Mutations at a nanobody interface with a DUF1108 family protein, worked through one at a time

The target is a DUF1108 family protein, and the sequence modelled here may be only one domain of it: MYYKTGDVCQKIINVDGFDFRLRVKKRAYSVEIVVLDPERNSIDGLLVSDENDLYTALDILKQTIYEWIEFNTDEQDKLINLIMK

The binder is a nanobody, a single antibody domain of 122 residues, and the first parent sequence is: QVQLVESGGGLVQPGGSLRLSCAASGFIEGLNAIGWYRQAPGKQRELVARFASNGSKDYADSVKGRFTISGDNAKNTVYLQMNSLKPEDTAVYYCNAVAGYRRYPGLSRLYWGQGTQVTVSS

Modelled complex:
Amino acid sequence: MYYKTGDVCQKIINVDGFDFRLRVKKRAYSVEIVVLDPERNSIDGLLVSDENDLYTALDILKQTIYEWIEFNTDEQDKLINLIMK
Amino acid sequence: QVQLVESGGGLVQPGGSLRLSCAASGFIEGLNAIGWYRQAPGKQRELVARFASNGSKDYADSVKGRFTISGDNAKNTVYLQMNSLKPEDTAVYYCNAVAGYRRYPGLSRLYWGQGTQVTVSS
Repeated sequence: MYYKTGDVCQKIINVDGFDFRLRVKKRAYSVEIVVLDPERNSIDGLLVSDENDLYTALDILKQTIYEWIEFNTDEQDKLINLIMK
Repeated sequence: QVQLVESGGGLVQPGGSLRLSCAASGFIEGLNAIGWYRQAPGKQRELVARFASNGSKDYADSVKGRFTISGDNAKNTVYLQMNSLKPEDTAVYYCNAVAGYRRYPGLSRLYWGQGTQVTVSS
């Protein structure tokens, strides 16, 4: 759902079954993009001051999301293995 | 996966002092600036103090003369010495770091800490 305050826009994206949040804040000469994990902890952020780098910025944040998933899937596998004994 | 970890917050009487620390969990290549923001309930997050890689320091007008930012480059740590604390300084204090990309000069990596509560009350 879109809403506009003066400062912050947020979008939920689902990646491999995990809901991440992209929080976007427009500044005077740049755009701040922060990625929040499913528990709303910030796991990465970029300040984009050249609009030609926007897609590069999103690719960088996408890589952080996949690294987060890899780490957290490994921890879940460890827990499942303990339970399934 | 660099994380910023704040510490040193707490409850203090008016006129008291606190020292906040912000440590990075690893090396931050290309660090341009590191500093402190604060947010009181119902208010916007505001800059408190910033230490830039060129050596310059910036302070909010409301804290000048009372707060001092300093750093230890060997530890990737920044400190905020807060003296003569007032009830108006009550807020969650966040560490923030900005690091540049050499390959992508229009991008900077932005790190935020989880915040530490500072409460100034009788």

Both chains are numbered sequentially from their first residue. Throughout, the structures and every statement about stronger or weaker binding are computed predictions, not laboratory measurements.

The site on the target combines a strand, a loop and a helix. The strand runs from Asp44 to Val48 and offers backbone groups as well as the side chains of Leu46, Leu47 and Val48. Ser49 follows in a loop. The helix contributes Asp53, Thr56, Ala57 and Ile60. Neighboring strands carry the charged residues Lys25, Arg27 and Glu32. The surface is therefore greasy in the middle, with charges around it.

The nanobody meets this site mostly with its third loop, CDR3. In the model, binder Tyr101 lies against target Leu46 and Ile60, Tyr104 against Thr56, and Leu107 against Val48, Asp53 and Ala57. Gly106, Ser108 and Leu110 pair backbone to backbone with target Ser49, Leu47 and Gly45. Gly106 also makes backbone hydrogen bonds to Ser49 and Asp53. Arg109 forms a salt bridge with Asp44, Leu110 also covers Glu32, Gly45 and Leu46, and the framework residue Trp112 hydrogen-bonds to Glu32. In each mutant below, the changes are made to the current parent sequence, which is replaced only when a mutant is favored over it.

Problem. The mutation is arginine 109 to phenylalanine, in CDR3. In the parent sequence Arg109 holds target Asp44 through a salt bridge. Can an aromatic ring take over from a positive charge here?

Solution. The mutant is disfavored by the calculation, and the parent sequence stands. The model gives Phe109 no dependable position, so its contacts can't be read. A likely reason is that phenylalanine is uncharged and cannot replace the salt bridge to Asp44.

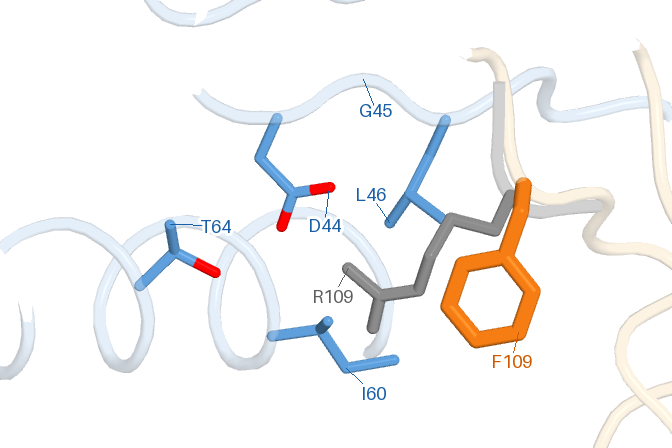
Arginine 109 to phenylalanine, old side chain gray and new one orange, with target residues Asp44, Gly45, Leu46, Ile60 and Thr64 in blue. Only one of the repeated predictions is pictured each time, with dashes for its possible hydrogen bonds; only those that persist from model to model count as bonds in the text.

Problem. Four CDR3 mutations come together: tyrosine 104 to lysine, glycine 106 to arginine, arginine 109 to lysine and leucine 110 to glutamate. The old residues rest on Thr56, hydrogen-bond to Ser49 and Asp53, bridge to Asp44, and cover Glu32, Gly45 and Leu46, respectively. What happens when the loop becomes this much more charged?

Solution. This mutant is expected to be a weaker binder than the parent sequence, which is kept. None of the four new residues is placed reliably. One plausible contributor is glutamate 110, which would bring a negative charge to a spot beside target Glu32, but the four effects can't be separated.

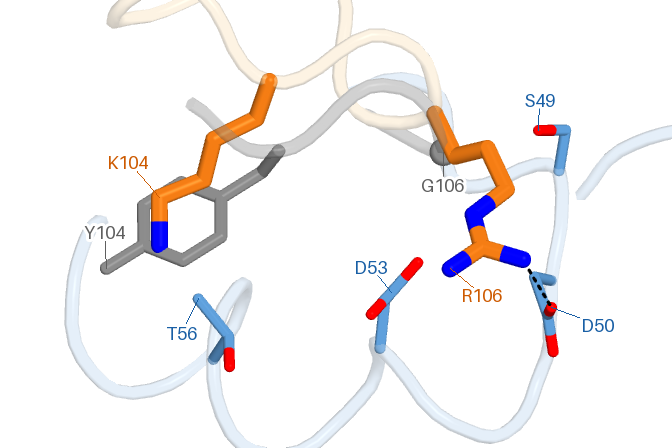
Glycine 106 to arginine and tyrosine 104 to lysine, near target Ser49, Asp50, Asp53 and Thr56.

Problem. Another set of four: tyrosine 101 to tryptophan, leucine 107 to aspartate, serine 108 to phenylalanine and arginine 109 to tyrosine. Tyr101 touches Leu46 and Ile60; Leu107 touches Val48, Asp53 and Ala57; Ser108 pairs with and lies against Leu47; Arg109 bridges to Asp44. Do the added rings make up for the lost leucine and arginine?

Solution. The calculation disfavors the mutant, and the parent sequence is unchanged. The new side chains have no trustworthy placement. Aspartate 107 may be part of the trouble, since it puts a negative charge where a greasy side chain sat close to target Asp53. No single mutation can be blamed.

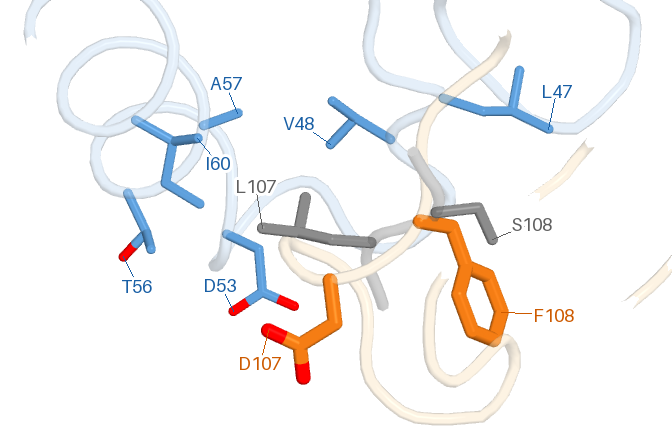
Leucine 107 to aspartate and serine 108 to phenylalanine, laid onto the parent's pose, with target Leu47, Val48, Asp53, Thr56, Ala57 and Ile60.

Problem. Two mutations are paired: tyrosine 101 to arginine and leucine 107 to asparagine. The parent's Tyr101 covers Leu46 and Ile60, and its Leu107 covers Val48, Asp53 and Ala57. Can polar side chains serve at these two places?

Solution. The pair is predicted to bind less well, so neither mutation is carried forward. Both residues lack a clear position in the model. The likely reason is polarity: arginine and asparagine are poorer partners than tyrosine and leucine for target residues such as Leu46, Val48 and Ile60.

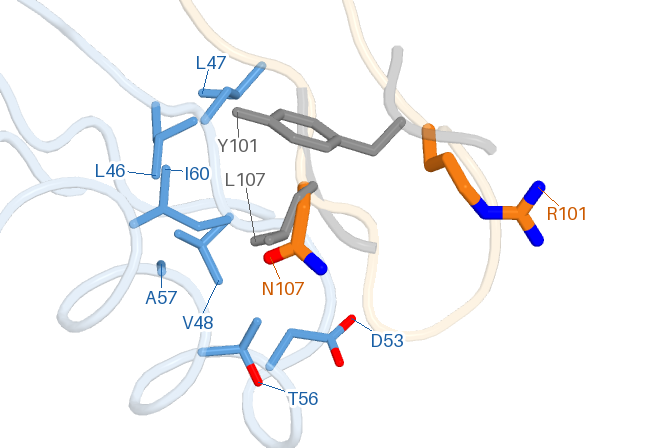
Leucine 107 to asparagine and tyrosine 101 to arginine, laid onto the parent's pose, with target Leu46, Leu47, Val48, Asp53, Thr56, Ala57 and Ile60.

Problem. A single mutation, serine 108 to asparagine, is made in the stretch of CDR3 that runs beside the target strand. Ser108 pairs backbone to backbone with Leu47 and also lies against it. How much does its side chain matter?

Solution. The calculation sees almost no difference, and the parent sequence keeps serine. Asn108 retains the backbone pairing with Leu47 but loses the side-chain contact, while Tyr104 gains a contact with Ile60. The retained backbone bond may explain why so little changes.

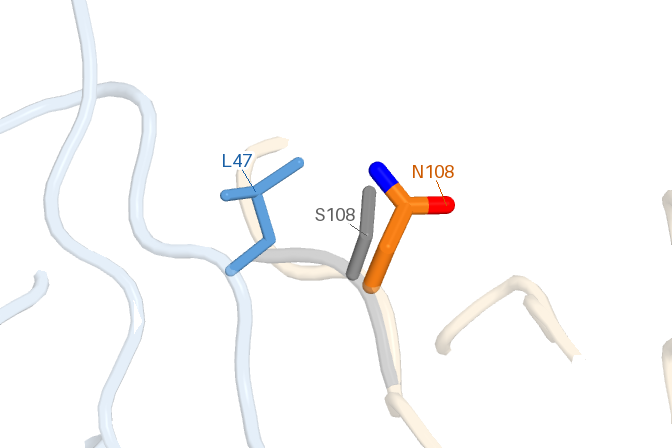
Serine 108 to asparagine, beside target Leu47.

Problem. The mutation is valine 98 to glutamate, near the start of CDR3. Val98 has no lasting contact with the target, though Arg27 and Leu47 lie nearby. Is a negative charge useful here?

Solution. The mutant is favored by the calculation, and glutamate 98 becomes part of the parent sequence. Glu98 makes only slight contact with Arg27 and Leu47. Even so, opposite charges attract, and the nearness of Arg27 is the probable source of the predicted gain.

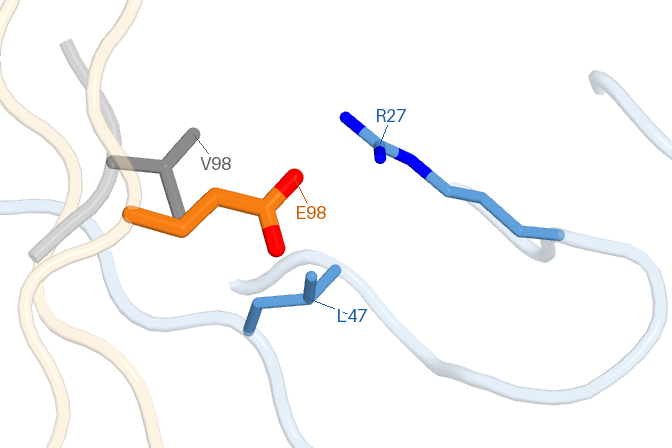
Valine 98 to glutamate, with target Arg27 and Leu47.

Problem. Next to each other in CDR3, proline 105 becomes lysine and glycine 106 becomes tyrosine. Pro105 grazes Asp53, while Gly106 pairs with Ser49 and makes further backbone hydrogen bonds to Ser49 and Asp53. Does a charge plus a ring improve this turn of the loop?

Solution. The double mutant is expected to be a weaker binder, and the parent sequence holds. Lys105 finds no steady partner. Tyr106 keeps the backbone pairing with Ser49 and lies against Ser49 and Asp50, but the other backbone hydrogen bonds are gone. Their loss may outweigh the new contact, although the two mutations are not tested apart.

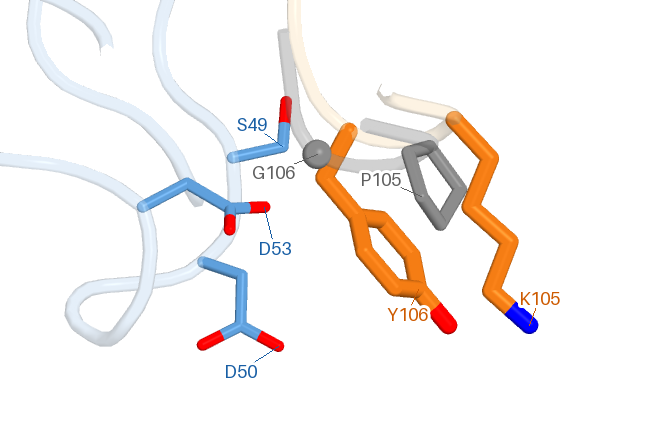
Glycine 106 to tyrosine and proline 105 to lysine, with target Ser49, Asp50 and Asp53.

Problem. Asparagine 32 to leucine is a mutation in CDR1, the first loop. Asn32 has no steady contact with the target. Can a residue that stands away from the interface still matter?

Solution. The calculation strongly disfavors this mutant, and asparagine 32 is retained. Leu32 does not touch the target either, and Leu110 even gains a contact with Leu47. The contacts do not explain the large drop.

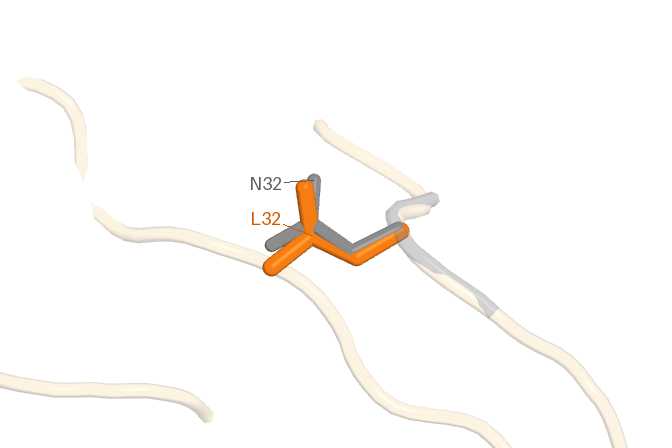
Asparagine 32 to leucine, with the old binder laid onto the new pose and no target residue close enough to be drawn.

Problem. Leucine 107 to proline is combined with arginine 109 to glycine. In the current parent sequence Leu107 covers Val48, Asp53, Thr56 and Ala57, and Arg109 both bridges to Asp44 and lies on Leu46. What remains when both side chains are cut back or reshaped?

Solution. A much weaker binder is predicted, and both original residues stay. The model is unsure where the new ones sit. Glycine has no side chain with which to reach Asp44, which probably contributes, but the share due to proline is unknown.

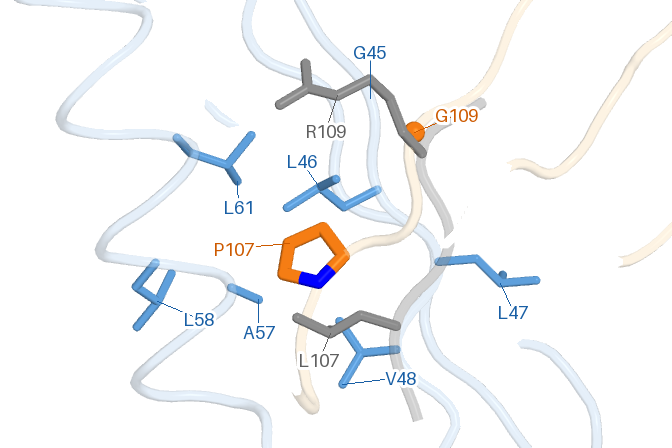
Leucine 107 to proline and arginine 109 to glycine, laid onto the parent's pose, with target Gly45, Leu46, Leu47, Val48, Ala57, Leu58 and Leu61.

Problem. The mutation is leucine 110 to isoleucine, a change of shape at nearly constant size and greasiness. Leu110 covers Glu32, Gly45 and Leu46 and pairs backbone to backbone with Gly45. Are the two side chains interchangeable?

Solution. The mutant is disfavored by the calculation, and leucine 110 remains. Ile110 keeps all the old contacts and adds Leu47, which Ser108 now also touches. The contact list therefore gives no reason for the result; a subtle preference for leucine's shape is possible.

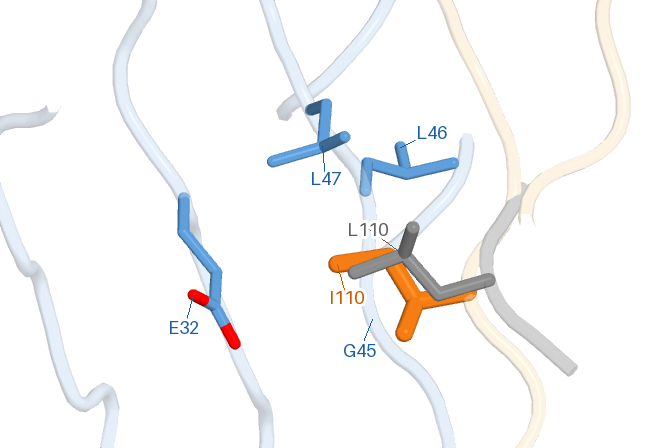
Leucine 110 to isoleucine, with target Glu32, Gly45, Leu46 and Leu47.

Problem. Four mutations fall together: glutamate 98 to aspartate, tyrosine 101 to aspartate, glycine 106 to leucine and leucine 110 to aspartate. Glu98 lightly meets Arg27 and Leu47, Tyr101 covers Leu46 and Ile60, Gly106 bonds to Ser49 and Asp53, and Leu110 covers Glu32, Gly45 and Leu46. Can the loop bear three aspartates?

Solution. The mutant is expected to be a far weaker binder, and the parent sequence is kept. No new residue has a dependable position. Aspartates at 101 and 110 would set charge against greasy target residues, and the one at 110 would also sit near Glu32, a likely but unseparated cause.

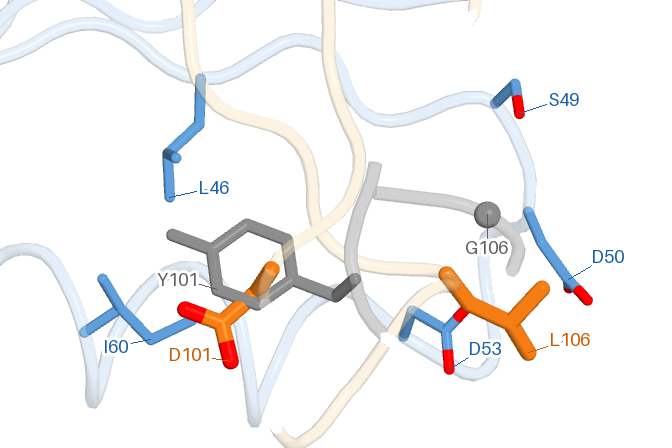
Glycine 106 to leucine and tyrosine 101 to aspartate, laid onto the parent's pose, with target Leu46, Ser49, Asp50, Asp53 and Ile60.

Problem. Leucine 107 to tyrosine is tried alone. Leu107 lies against Val48, Asp53, Thr56 and Ala57, between strand and helix. Is there room for a ring?

Solution. The calculation turns heavily against this mutant, so leucine 107 stays. Tyr107 cannot be placed with confidence. Tyrosine is bulkier and more polar than leucine, and this may be more than the spot accepts.

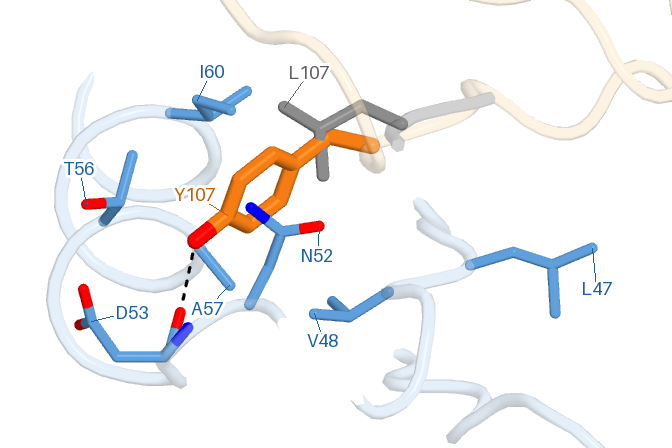
Leucine 107 to tyrosine, with target Leu47, Val48, Asn52, Asp53, Thr56, Ala57 and Ile60.

Problem. Tyrosine 104 to asparagine, proline 105 to aspartate, leucine 107 to glutamine and leucine 110 to isoleucine are made at once. Their predecessors touch Thr56; Asp53, slightly; Val48, Asp53, Thr56 and Ala57; and Glu32, Gly45 and Leu46. Does this more polar loop hold on?

Solution. Binding is predicted to be much weaker, and none of the four is adopted. Their positions in the model are all uncertain. Aspartate 105 would face target Asp53 with like charge, and glutamine 107 is polar where leucine was greasy; either may contribute.

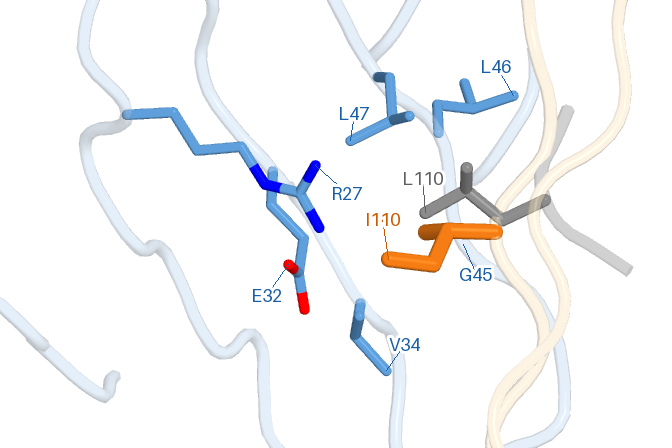
Leucine 110 to isoleucine, with target Arg27, Glu32, Val34, Gly45, Leu46 and Leu47.

Problem. The mutations are glutamate 98 to glutamine, tyrosine 104 to serine, glycine 106 to aspartate and leucine 110 to proline. Glu98 lies near Arg27 and Leu47, Tyr104 on Thr56, Gly106 is bonded to Ser49 and Asp53, and Leu110 covers Glu32, Gly45 and Leu46 while pairing with Gly45. What does the combination do?

Solution. It is strongly disfavored by the calculation, leaving the parent sequence in place. The model offers no firm placement for any of the four. Proline lacks the backbone N-H of other residues, which could disturb the pairing at 110, and aspartate 106 would bring like charge toward Asp53. Their shares can't be told apart.

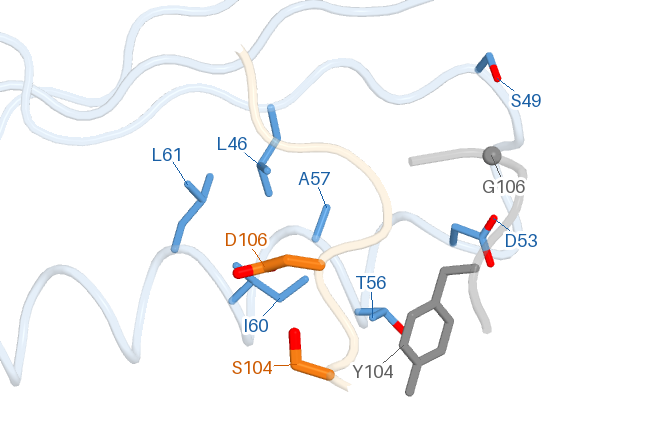
Glycine 106 to aspartate and tyrosine 104 to serine, laid onto the parent's pose, with target Leu46, Ser49, Asp53, Thr56, Ala57, Ile60 and Leu61.

Problem. Isoleucine 28 to threonine, in CDR1, is joined with tyrosine 101 to isoleucine, in CDR3. Ile28 has no steady contact with the target; Tyr101 covers Leu46 and Ile60. Is a smaller greasy residue enough at 101?

Solution. The pair is expected to be a stronger binder, and both mutations enter the parent sequence. Thr28 still touches nothing on the target. Ile101 keeps Ile60 but not Leu46, Leu110 gains Leu47, and Gly106 loses its extra hydrogen bonds to Ser49 and Asp53. These mixed changes do not clearly explain the gain, nor show which mutation brings it.

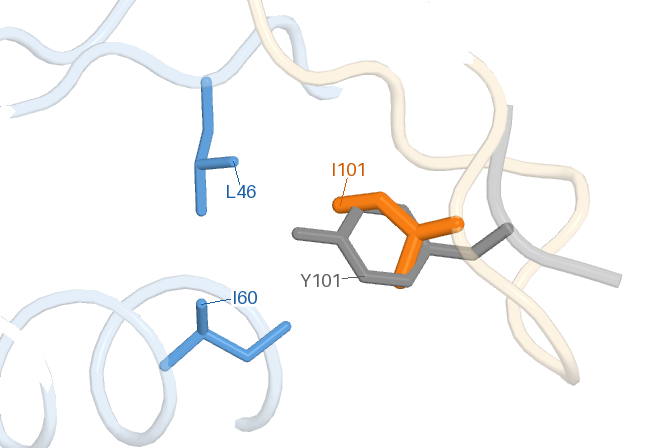
Tyrosine 101 to isoleucine, with target Leu46 and Ile60.

Problem. The mutation is leucine 107 to glutamate. Leu107 covers Val48, Asp53, Thr56 and Ala57. Can a negative charge sit at this position?

Solution. A far weaker binder is predicted, and leucine 107 is kept. Glu107 has no reliable position. The probable reason is charge: glutamate is a poor match for Val48 and Ala57 and is likely to be repelled by Asp53.

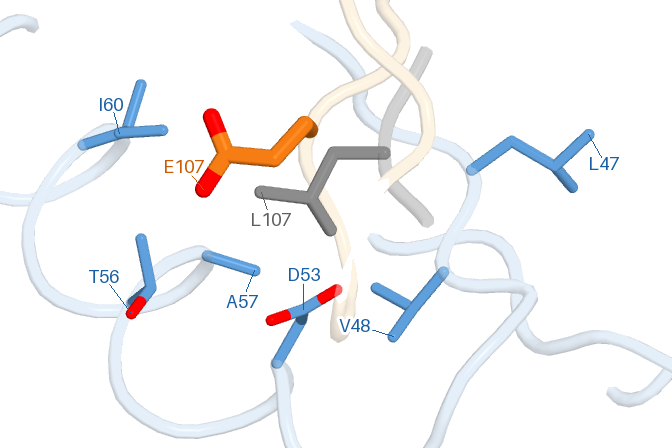
Leucine 107 to glutamate, laid onto the parent's pose, with target Leu47, Val48, Asp53, Thr56, Ala57 and Ile60.

Problem. Four mutations are combined: arginine 50 to lysine in CDR2, and tyrosine 104 to arginine, leucine 107 to isoleucine and serine 108 to leucine in CDR3. Arg50 has no steady contact, Tyr104 lies on Thr56, Leu107 on Val48, Asp53, Thr56 and Ala57, and Ser108 pairs with Leu47 through its backbone. How does the altered loop settle?

Solution. The calculation favors the mutant, and all four mutations join the parent sequence. Arg104 still covers Thr56. Ile107 gives up Val48 but reaches Leu46 and Ile60 as well as Asp53, Thr56 and Ala57. Leu108 keeps its pairing and now lies on Leu47. Gly106 regains a hydrogen bond to Ser49, while Leu110 leaves Leu46. Lys50 sits near Arg27, a like charge that is unlikely to help. The added greasy contact is a reasonable explanation, but no one mutation earns the credit.

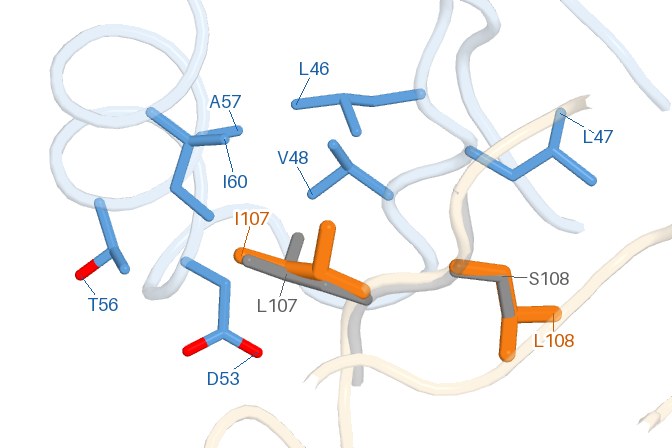
Leucine 107 to isoleucine and serine 108 to leucine, with target Leu46, Leu47, Val48, Asp53, Thr56, Ala57 and Ile60.

Problem. Glycine 106 to arginine accompanies isoleucine 107 to leucine. Gly106 makes backbone hydrogen bonds with Ser49, and Ile107 covers Leu46, Asp53, Thr56, Ala57 and Ile60. Can new charge pairs repay the change?

Solution. The mutant is disfavored by the calculation, and the parent sequence keeps glycine and isoleucine. Arg106 does form salt bridges with Asp50 and Asp53, but the backbone bonds with Ser49 are lost. Leu107 regains Val48 and gives up Leu46 and Ile60. The lost bonds and contacts may cost more than the salt bridges return.

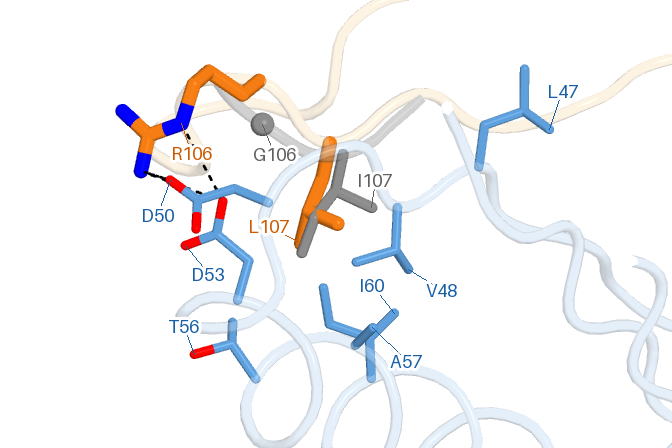
Isoleucine 107 to leucine and glycine 106 to arginine, with target Leu47, Val48, Asp50, Asp53, Thr56, Ala57 and Ile60.

The overall best is therefore the parent sequence that carries threonine 28, lysine 50, glutamate 98, isoleucine 101, arginine 104, isoleucine 107 and leucine 108. It is predicted to be a far stronger binder than the starting design, and its interface is modelled with confidence: QVQLVESGGGLVQPGGSLRLSCAASGFTEGLNAIGWYRQAPGKQRELVAKFASNGSKDYADSVKGRFTISGDNAKNTVYLQMNSLKPEDTAVYYCNAEAGIRRRPGILRLYWGQGTQVTVSS

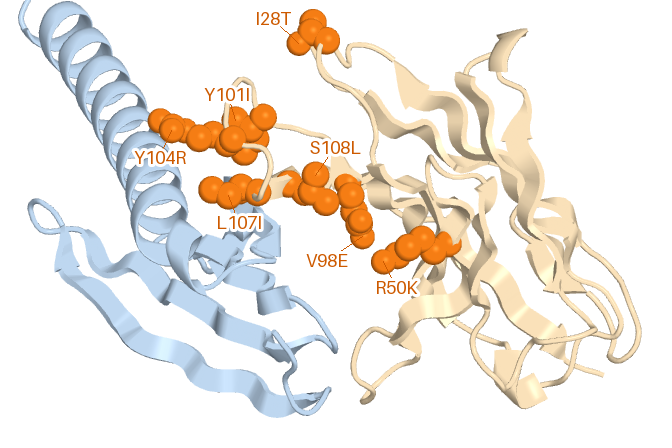
The whole final complex, target pale blue and binder pale orange, with the side chains that differ from the start as orange spheres.

What does this target want from a binder? The predictions favor a CDR3 that lines up with the strand from Gly45 to Ser49 and presses greasy side chains toward the helix. Position 107 is central. It favors leucine or isoleucine, and tyrosine and glutamate each fail there on their own. Aspartate, asparagine, glutamine and proline appear only in disfavored combinations. Isoleucine arrives in a favored group, so its edge over leucine is not proven.

At 110, leucine is the safest choice: even isoleucine alone is disfavored, and the charged replacements and proline fare no better in company. At 108 the backbone pairing with Leu47 seems to matter most. Asparagine is tolerated, and leucine belongs to a favored group. Glycine at 106 is worth keeping, since every mutant that replaces it is disfavored, always alongside other mutations.

Charge helps where it finds its opposite. Glutamate 98 is favored on its own, and in the final model it forms a salt bridge with Arg27, to which framework Tyr37 also hydrogen-bonds. Arginine 109 should stay to hold Asp44; phenylalanine alone is disfavored, while lysine, tyrosine and glycine are tested only in combinations. Negative charge is best kept away from Glu32 and Asp53.

Other lessons are looser. Isoleucine at 101 and arginine at 104 come with favored groups, so their own effects remain open, as do those of threonine 28 and lysine 50. Asparagine 32 is best left alone, although its contacts do not say why.